# An antibody Fv against an NfeD-like domain

The target is an NfeD-like C-terminal domain-containing protein from Lactobacillaceae, possibly just one domain of it. Its binding site spans several strands, adjoining loops and a little helix.

Target sequence: MQGDYLDQRLIGRQFTISATDLSVGATFYGILYHLNATQDLRVGDVVEVIHADQHGLTVRVVTAD

Starting Fv, with heavy (HC) and light (LC) chains: VH: EVQLVESGGGLVQPGGSLRLSCAASGFTFDSVRMHWVRQAPGKGLEWVASIYPGSGITYYADSVKGRFTISADTSKNTAYLQMNSLRAEDTAVYYCARTLYDPATYGYTTYWGQGTLVTVSS VL: DIQMTQSPSSLSASVGDRVTITCRASQSVRDYLAWYQQKPGKAPKLLIYSASKLQSGVPSRFSGSRSGTDFTLTISSLQPEDFATYYCQQQGKTPYTFGEGTKVEIK

Numbering is sequential along each chain, and residues without a chain label belong to the target. Structures and outcomes here come from computation, not measurement.

Initially, the HC loops cover Q8, I11 to R13, T38, E48, I50, H51 and T58. The LC meets Q39 and V61, and both chains reach R60. Each variant is built from and compared with the incumbent, the best design so far.

## The heavy-chain loops

Binding after HC G54→W and HC Y101→V is predicted to be far weaker. Beforehand, the glycine in CDR-H2 grazes Q8 and R9, while the tyrosine in CDR-H3 rests on I50, H51 and T58. The variant cannot be placed reliably on the target. Crowding by tryptophan and lost aromatic packing are both plausible causes, and neither substitution is kept.

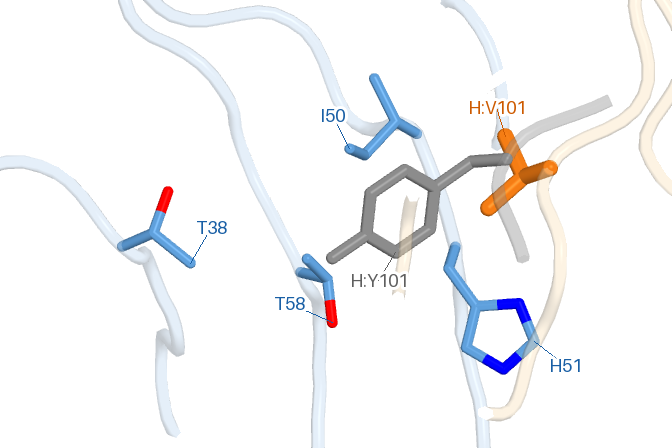
HC Y101→V beside T38, I50, H51 and T58, with the old side chain gray, the new one orange and target residues blue. In every panel, a dashed line is a polar contact in that particular model; only those that persist from model to model count as bonds in the text.

With HC D30→R and HC Y108→W, the complex is expected to be more stable. The arginine in CDR-H1 keeps the aspartate's contact with Q8 and also reaches Y5, while HC S31 gains a hydrogen bond to Q8. Tryptophan gives up the tyrosine's hydrogen bond to R60 but still lies against I50 and R60, which its broader ring may cover better. Either could be responsible, and both enter the incumbent.

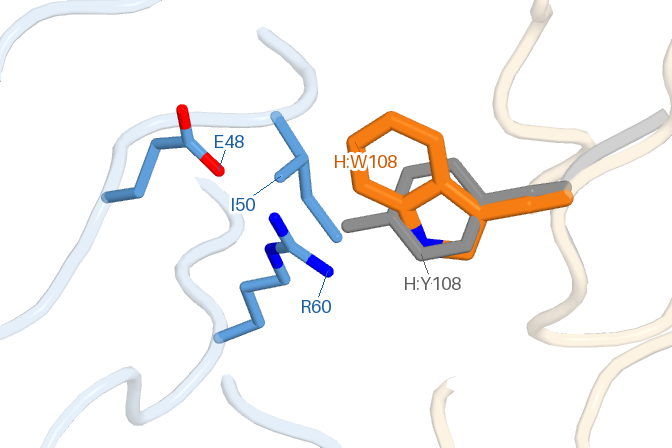
HC Y108→W beside E48, I50 and R60.

## Around R60, Q39 and T38

With LC Y32→M and LC G92→Q, the binder is predicted to hold the target less tightly. The CDR-L1 tyrosine packs against R60 and V61 and hydrogen-bonds to Q39 and the V61 backbone, whereas methionine only brushes R60. In CDR-L3, glutamine replaces a glycine that hardly meets the target and hydrogen-bonds to R60 and the V61 backbone, but LC Q91 loses its backbone bond to R60. The new bonds apparently fail to cover the losses, and the incumbent stays.

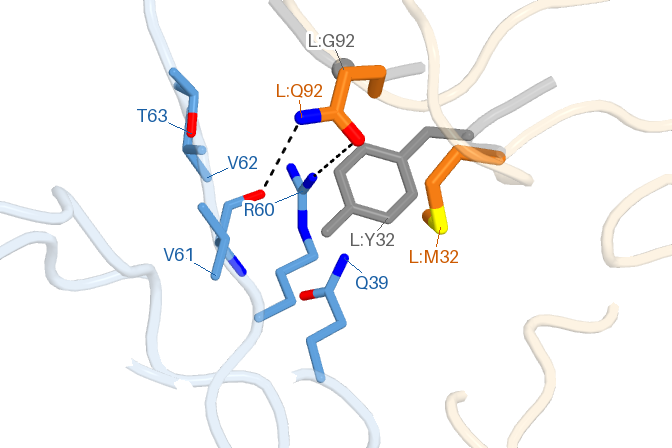
LC G92→Q and LC Y32→M beside Q39, R60, V61, V62 and T63.

For the variant with LC Y32→D and LC Q91→W, computed affinity declines sharply. Aspartate trades the tyrosine's contacts for a salt bridge to R60, and tryptophan retains the glutamine's backbone bond to that residue. LC Q27 picks up D65, but HC W108 no longer packs against R60. Disturbed packing around this arginine may explain the decline, and the pair is dropped.

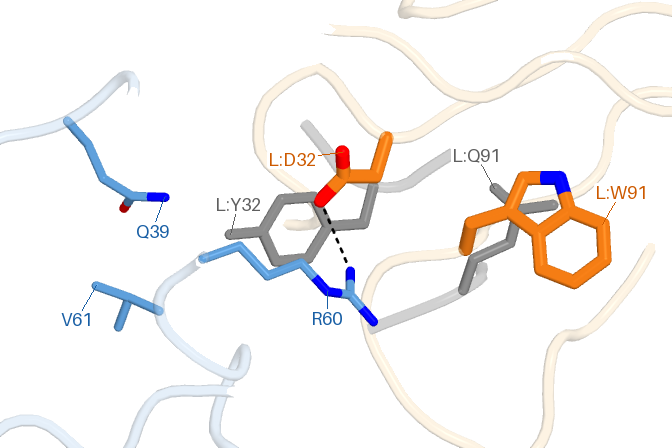
LC Y32→D and LC Q91→W beside Q39, R60 and V61.

The prediction for HC Y106→R flags a possible affinity loss. This CDR-H3 tyrosine leans on T38, while arginine finds no lasting partner. A new hydrogen bond from LC R30 to Q39 seems not to replace the ring's packing, so tyrosine stays.

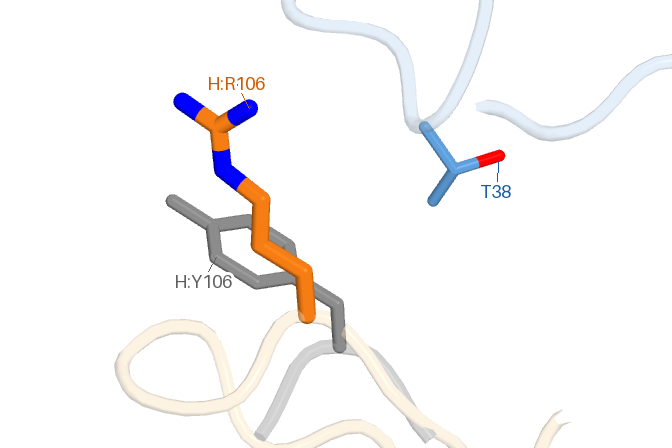
HC Y106→R beside T38.

Binding after LC Y32→D alone is modelled as weaker. The salt bridge to R60 again replaces the tyrosine's packing and hydrogen bonds. Elsewhere, HC Y59 bonds to Q14, the LC G92 backbone bonds to R60 and LC K93 meets T63, while HC S31 loses its bond to Q8 and HC I57 leaves G12. In this incumbent, which stands, charge pairing appears a poor exchange for the ring.

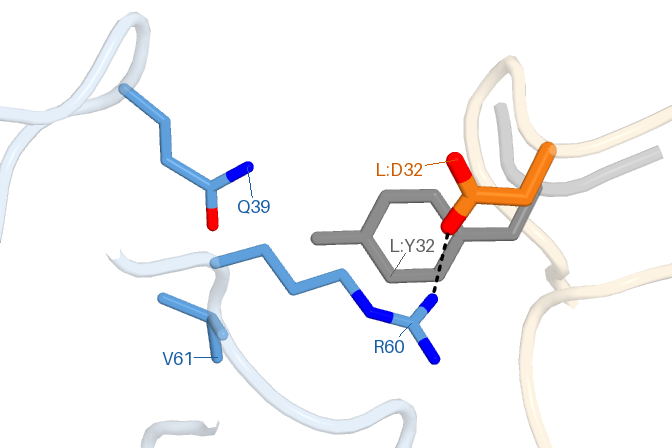
LC Y32→D beside Q39, R60 and V61.

## CDR-H2 and the target's N-terminal segment

Assuming the binder acquires HC S55→T and HC W108→L, the complex is predicted to be less stable. Threonine preserves the serine's hydrogen bond to the I11 backbone and adds contact with L10, though HC I57 comes off G12. Leucine still touches I50 and R60, presumably with less surface than tryptophan. The effects cannot be separated, and neither substitution is retained.

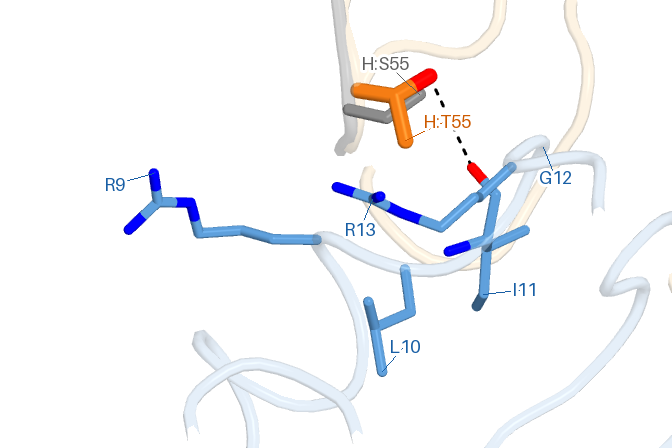
HC S55→T beside R9, L10, I11, G12 and R13.

With HC G54→E, the modelled binder appears to bind less tightly. Glutamate packs against Q8, which glycine only skims, and HC S31 switches its hydrogen bond from Q8 to H51. Together with the earlier tryptophan variant, this suggests that the position suits glycine, for either space or backbone geometry. Glycine remains.

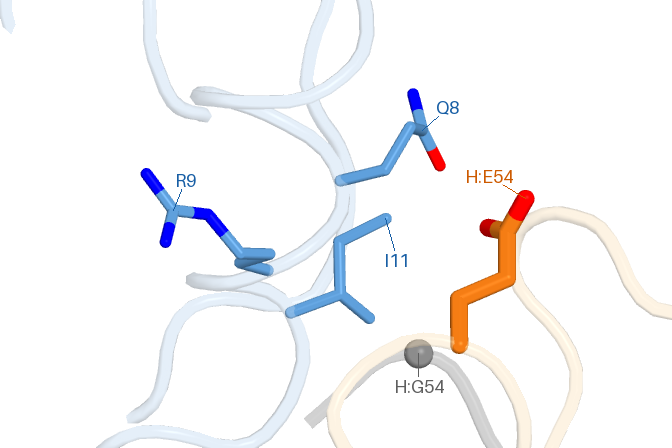
HC G54→E beside Q8, R9 and I11.

## The light chain and the target's C-terminal segment

For LC R30→H, predicted affinity falls steeply. The CDR-L1 arginine lies on V61 and hydrogen-bonds to the T63 backbone, while histidine scarcely reaches V61. The binder shifts, and HC S31 loses its bond to Q8. Arginine's reach probably helps set the orientation, and it stays.

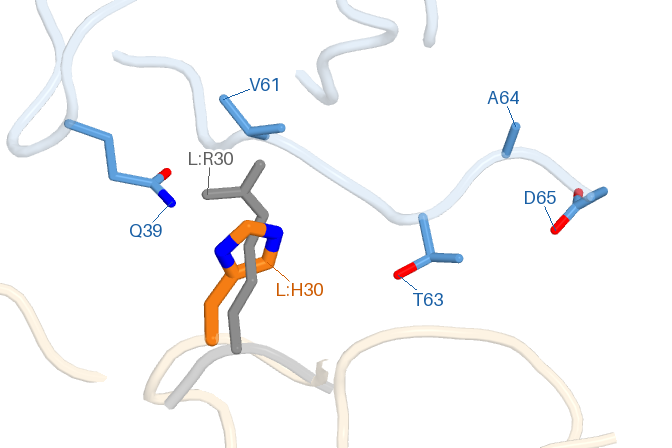
LC R30→H beside Q39, V61, T63, A64 and D65.

LC G92→M is flagged as a possible gain in computed affinity. Where glycine makes only glancing contact with R60 and V62, methionine packs against V62 and bonds to R60 through its backbone. LC S28 also settles on A64. A flexible nonpolar side chain plausibly suits the valine, and this variant becomes the incumbent.

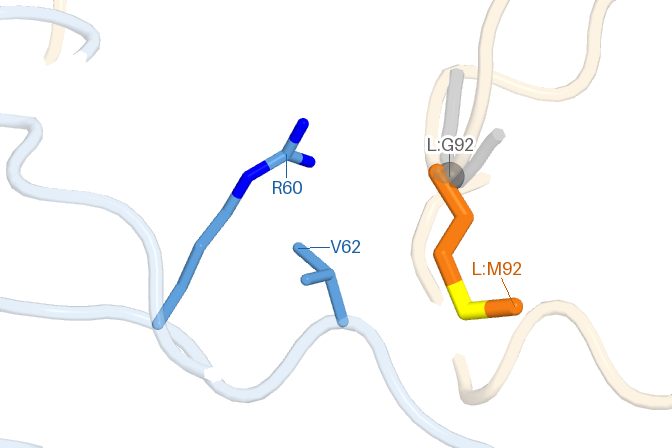
LC G92→M beside R60 and V62.

Binding after LC Y32→D on this incumbent is predicted to be about the same. The local trade is unchanged, with tyrosine's contacts exchanged for the R60 salt bridge. Now, however, HC R33 forms a salt bridge with E48, HC Y52 packs against E48 and LC M92 reaches T63. The methionine seems to make the earlier loss tolerable, so a substitution's cost can depend on its surroundings. Without a gain, tyrosine stays.

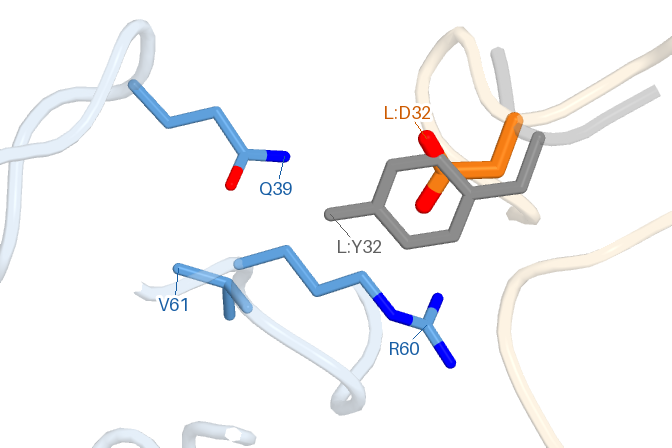
LC Y32→D beside Q39, R60 and V61.

## CDR-H3 and CDR-L3

With HC L100→T, the complex is expected to be about as stable as before. Neither residue has a persistent target contact, which probably explains the indifference. Leucine is kept.

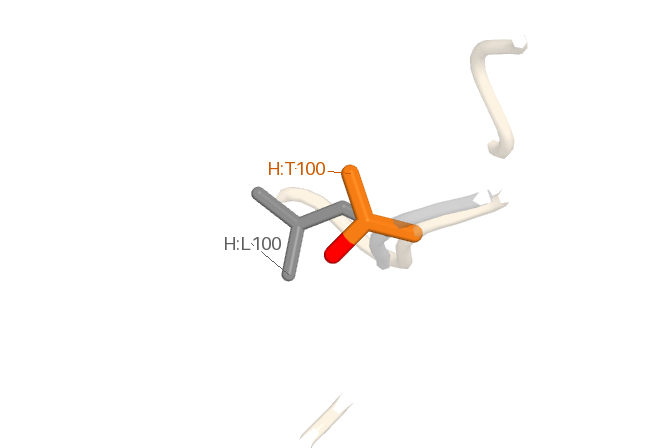
HC L100→T, with no target residue near enough to draw.

With LC Y96→D, the binder is predicted to bind more tightly. Tyrosine only grazes R60, and aspartate has no consistent partner, so direct contacts do not explain the gain. Elsewhere, HC Y52 packs against E48, HC Y101 reaches T38 and LC R30 bonds to Q39, while LC M92 loses its backbone bond to R60. Negative charge might ease repulsion between HC R33 and R60, though that is conjecture. The substitution joins the incumbent.

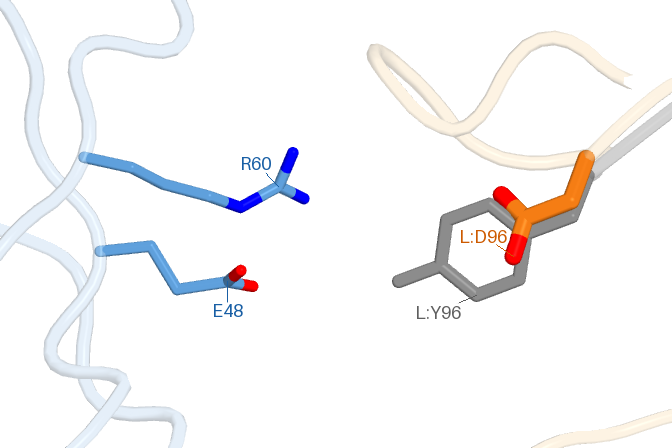
LC Y96→D beside E48 and R60.

## Around E48, I50 and H51

For HC S31→Y, computed affinity holds roughly steady. Serine lightly touches Q8, I11 and I50, whereas tyrosine packs against Q8 and H51. HC Y101 loses T38, perhaps cancelling the benefit, and serine stays.

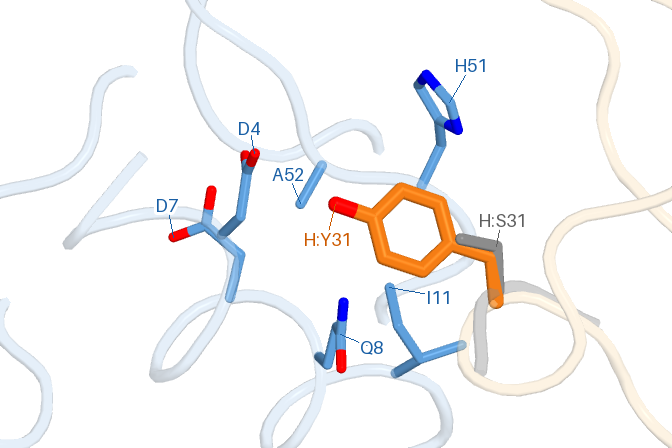
HC S31→Y beside D4, D7, Q8, I11, H51 and A52.

HC Y101→F is flagged as making little difference to predicted affinity. Phenylalanine covers T38, I50, H51 and T58 just as tyrosine does, suggesting that the hydroxyl is dispensable. The incumbent is unchanged.

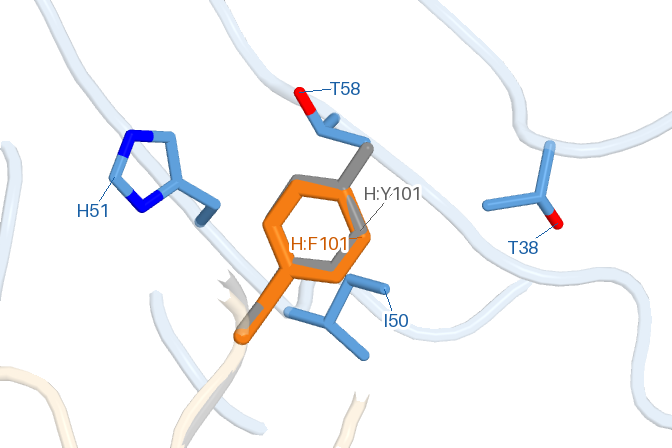
HC Y101→F beside T38, I50, H51 and T58.

Binding after HC Y52→H is predicted to be far weaker. The CDR-H2 tyrosine sits against I11, G12 and E48 and hydrogen-bonds to E48. With histidine, no reliable binding arrangement emerges. The smaller ring may be unable to span these partners, and tyrosine remains.

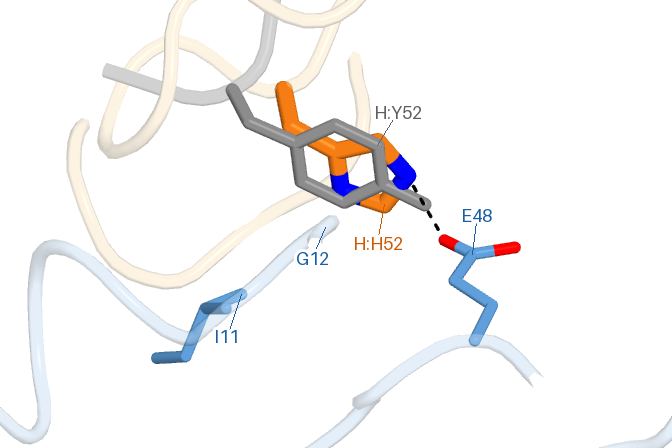
HC Y52→H beside I11, G12 and E48.

Assuming the binder acquires HC Y101→S, the complex is expected to be less stable. Of the tyrosine's partners, serine keeps only I50. HC S55 gains R9 and HC Y106 gains T58, but HC Y52 loses its packing against E48 and LC R30 its bond to Q39. Set beside the phenylalanine result, this points to the ring as the useful feature. The incumbent stands.

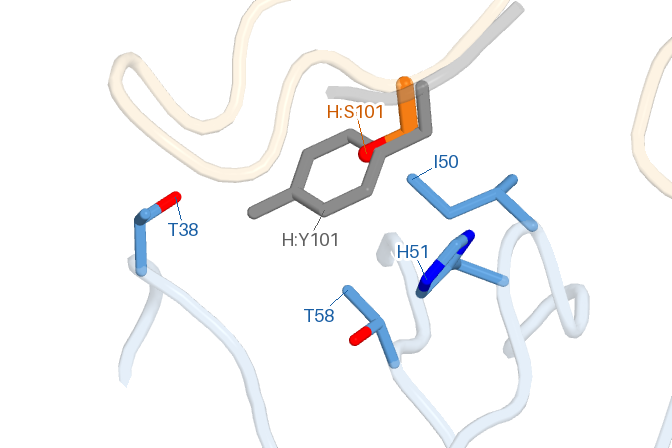
HC Y101→S beside T38, I50, H51 and T58.

## The whole interface

The best design carries HC D30→R, HC Y108→W, LC G92→M and LC Y96→D, and is predicted to bind far better than the start, with a confidently modelled interface.

Final sequence: VH: EVQLVESGGGLVQPGGSLRLSCAASGFTFRSVRMHWVRQAPGKGLEWVASIYPGSGITYYADSVKGRFTISADTSKNTAYLQMNSLRAEDTAVYYCARTLYDPATYGWTTYWGQGTLVTVSS VL: DIQMTQSPSSLSASVGDRVTITCRASQSVRDYLAWYQQKPGKAPKLLIYSASKLQSGVPSRFSGSRSGTDFTLTISSLQPEDFATYYCQQQMKTPDTFGEGTKVEIK

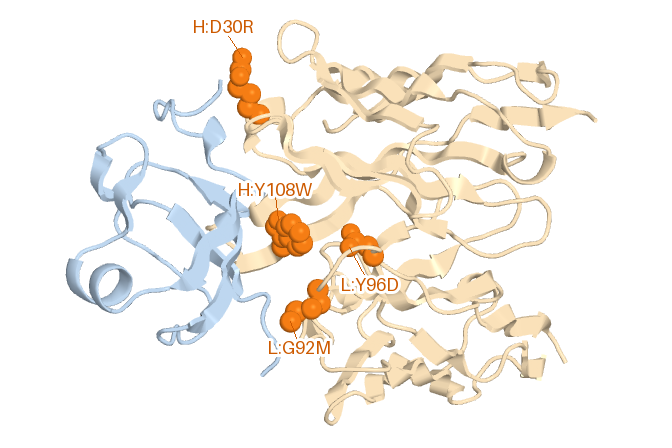
The final complex, with the target pale blue, the binder pale orange and side chains that differ from the start as orange spheres.

The predictions favor aromatic packing from the heavy chain: HC Y52 across I11, G12 and E48, tyrosine or phenylalanine at HC 101 over I50 and H51, and tyrosine over arginine at HC 106. HC W108 against I50 and R60 and HC R30 by Q8 are favored as a pair.

On the light chain, they favor the long LC R30 reaching V61 and T63, nonpolar LC M92 on V62, and aspartate at LC 96, apparently acting indirectly. LC Y32 links Q39, R60 and V61, although aspartate does about as well there once LC M92 is present.

They argue against large side chains at HC 54, small ones at HC 101, histidine at HC 52 or LC 30, and assuming that a new salt bridge or hydrogen bond to R60 will repay lost packing.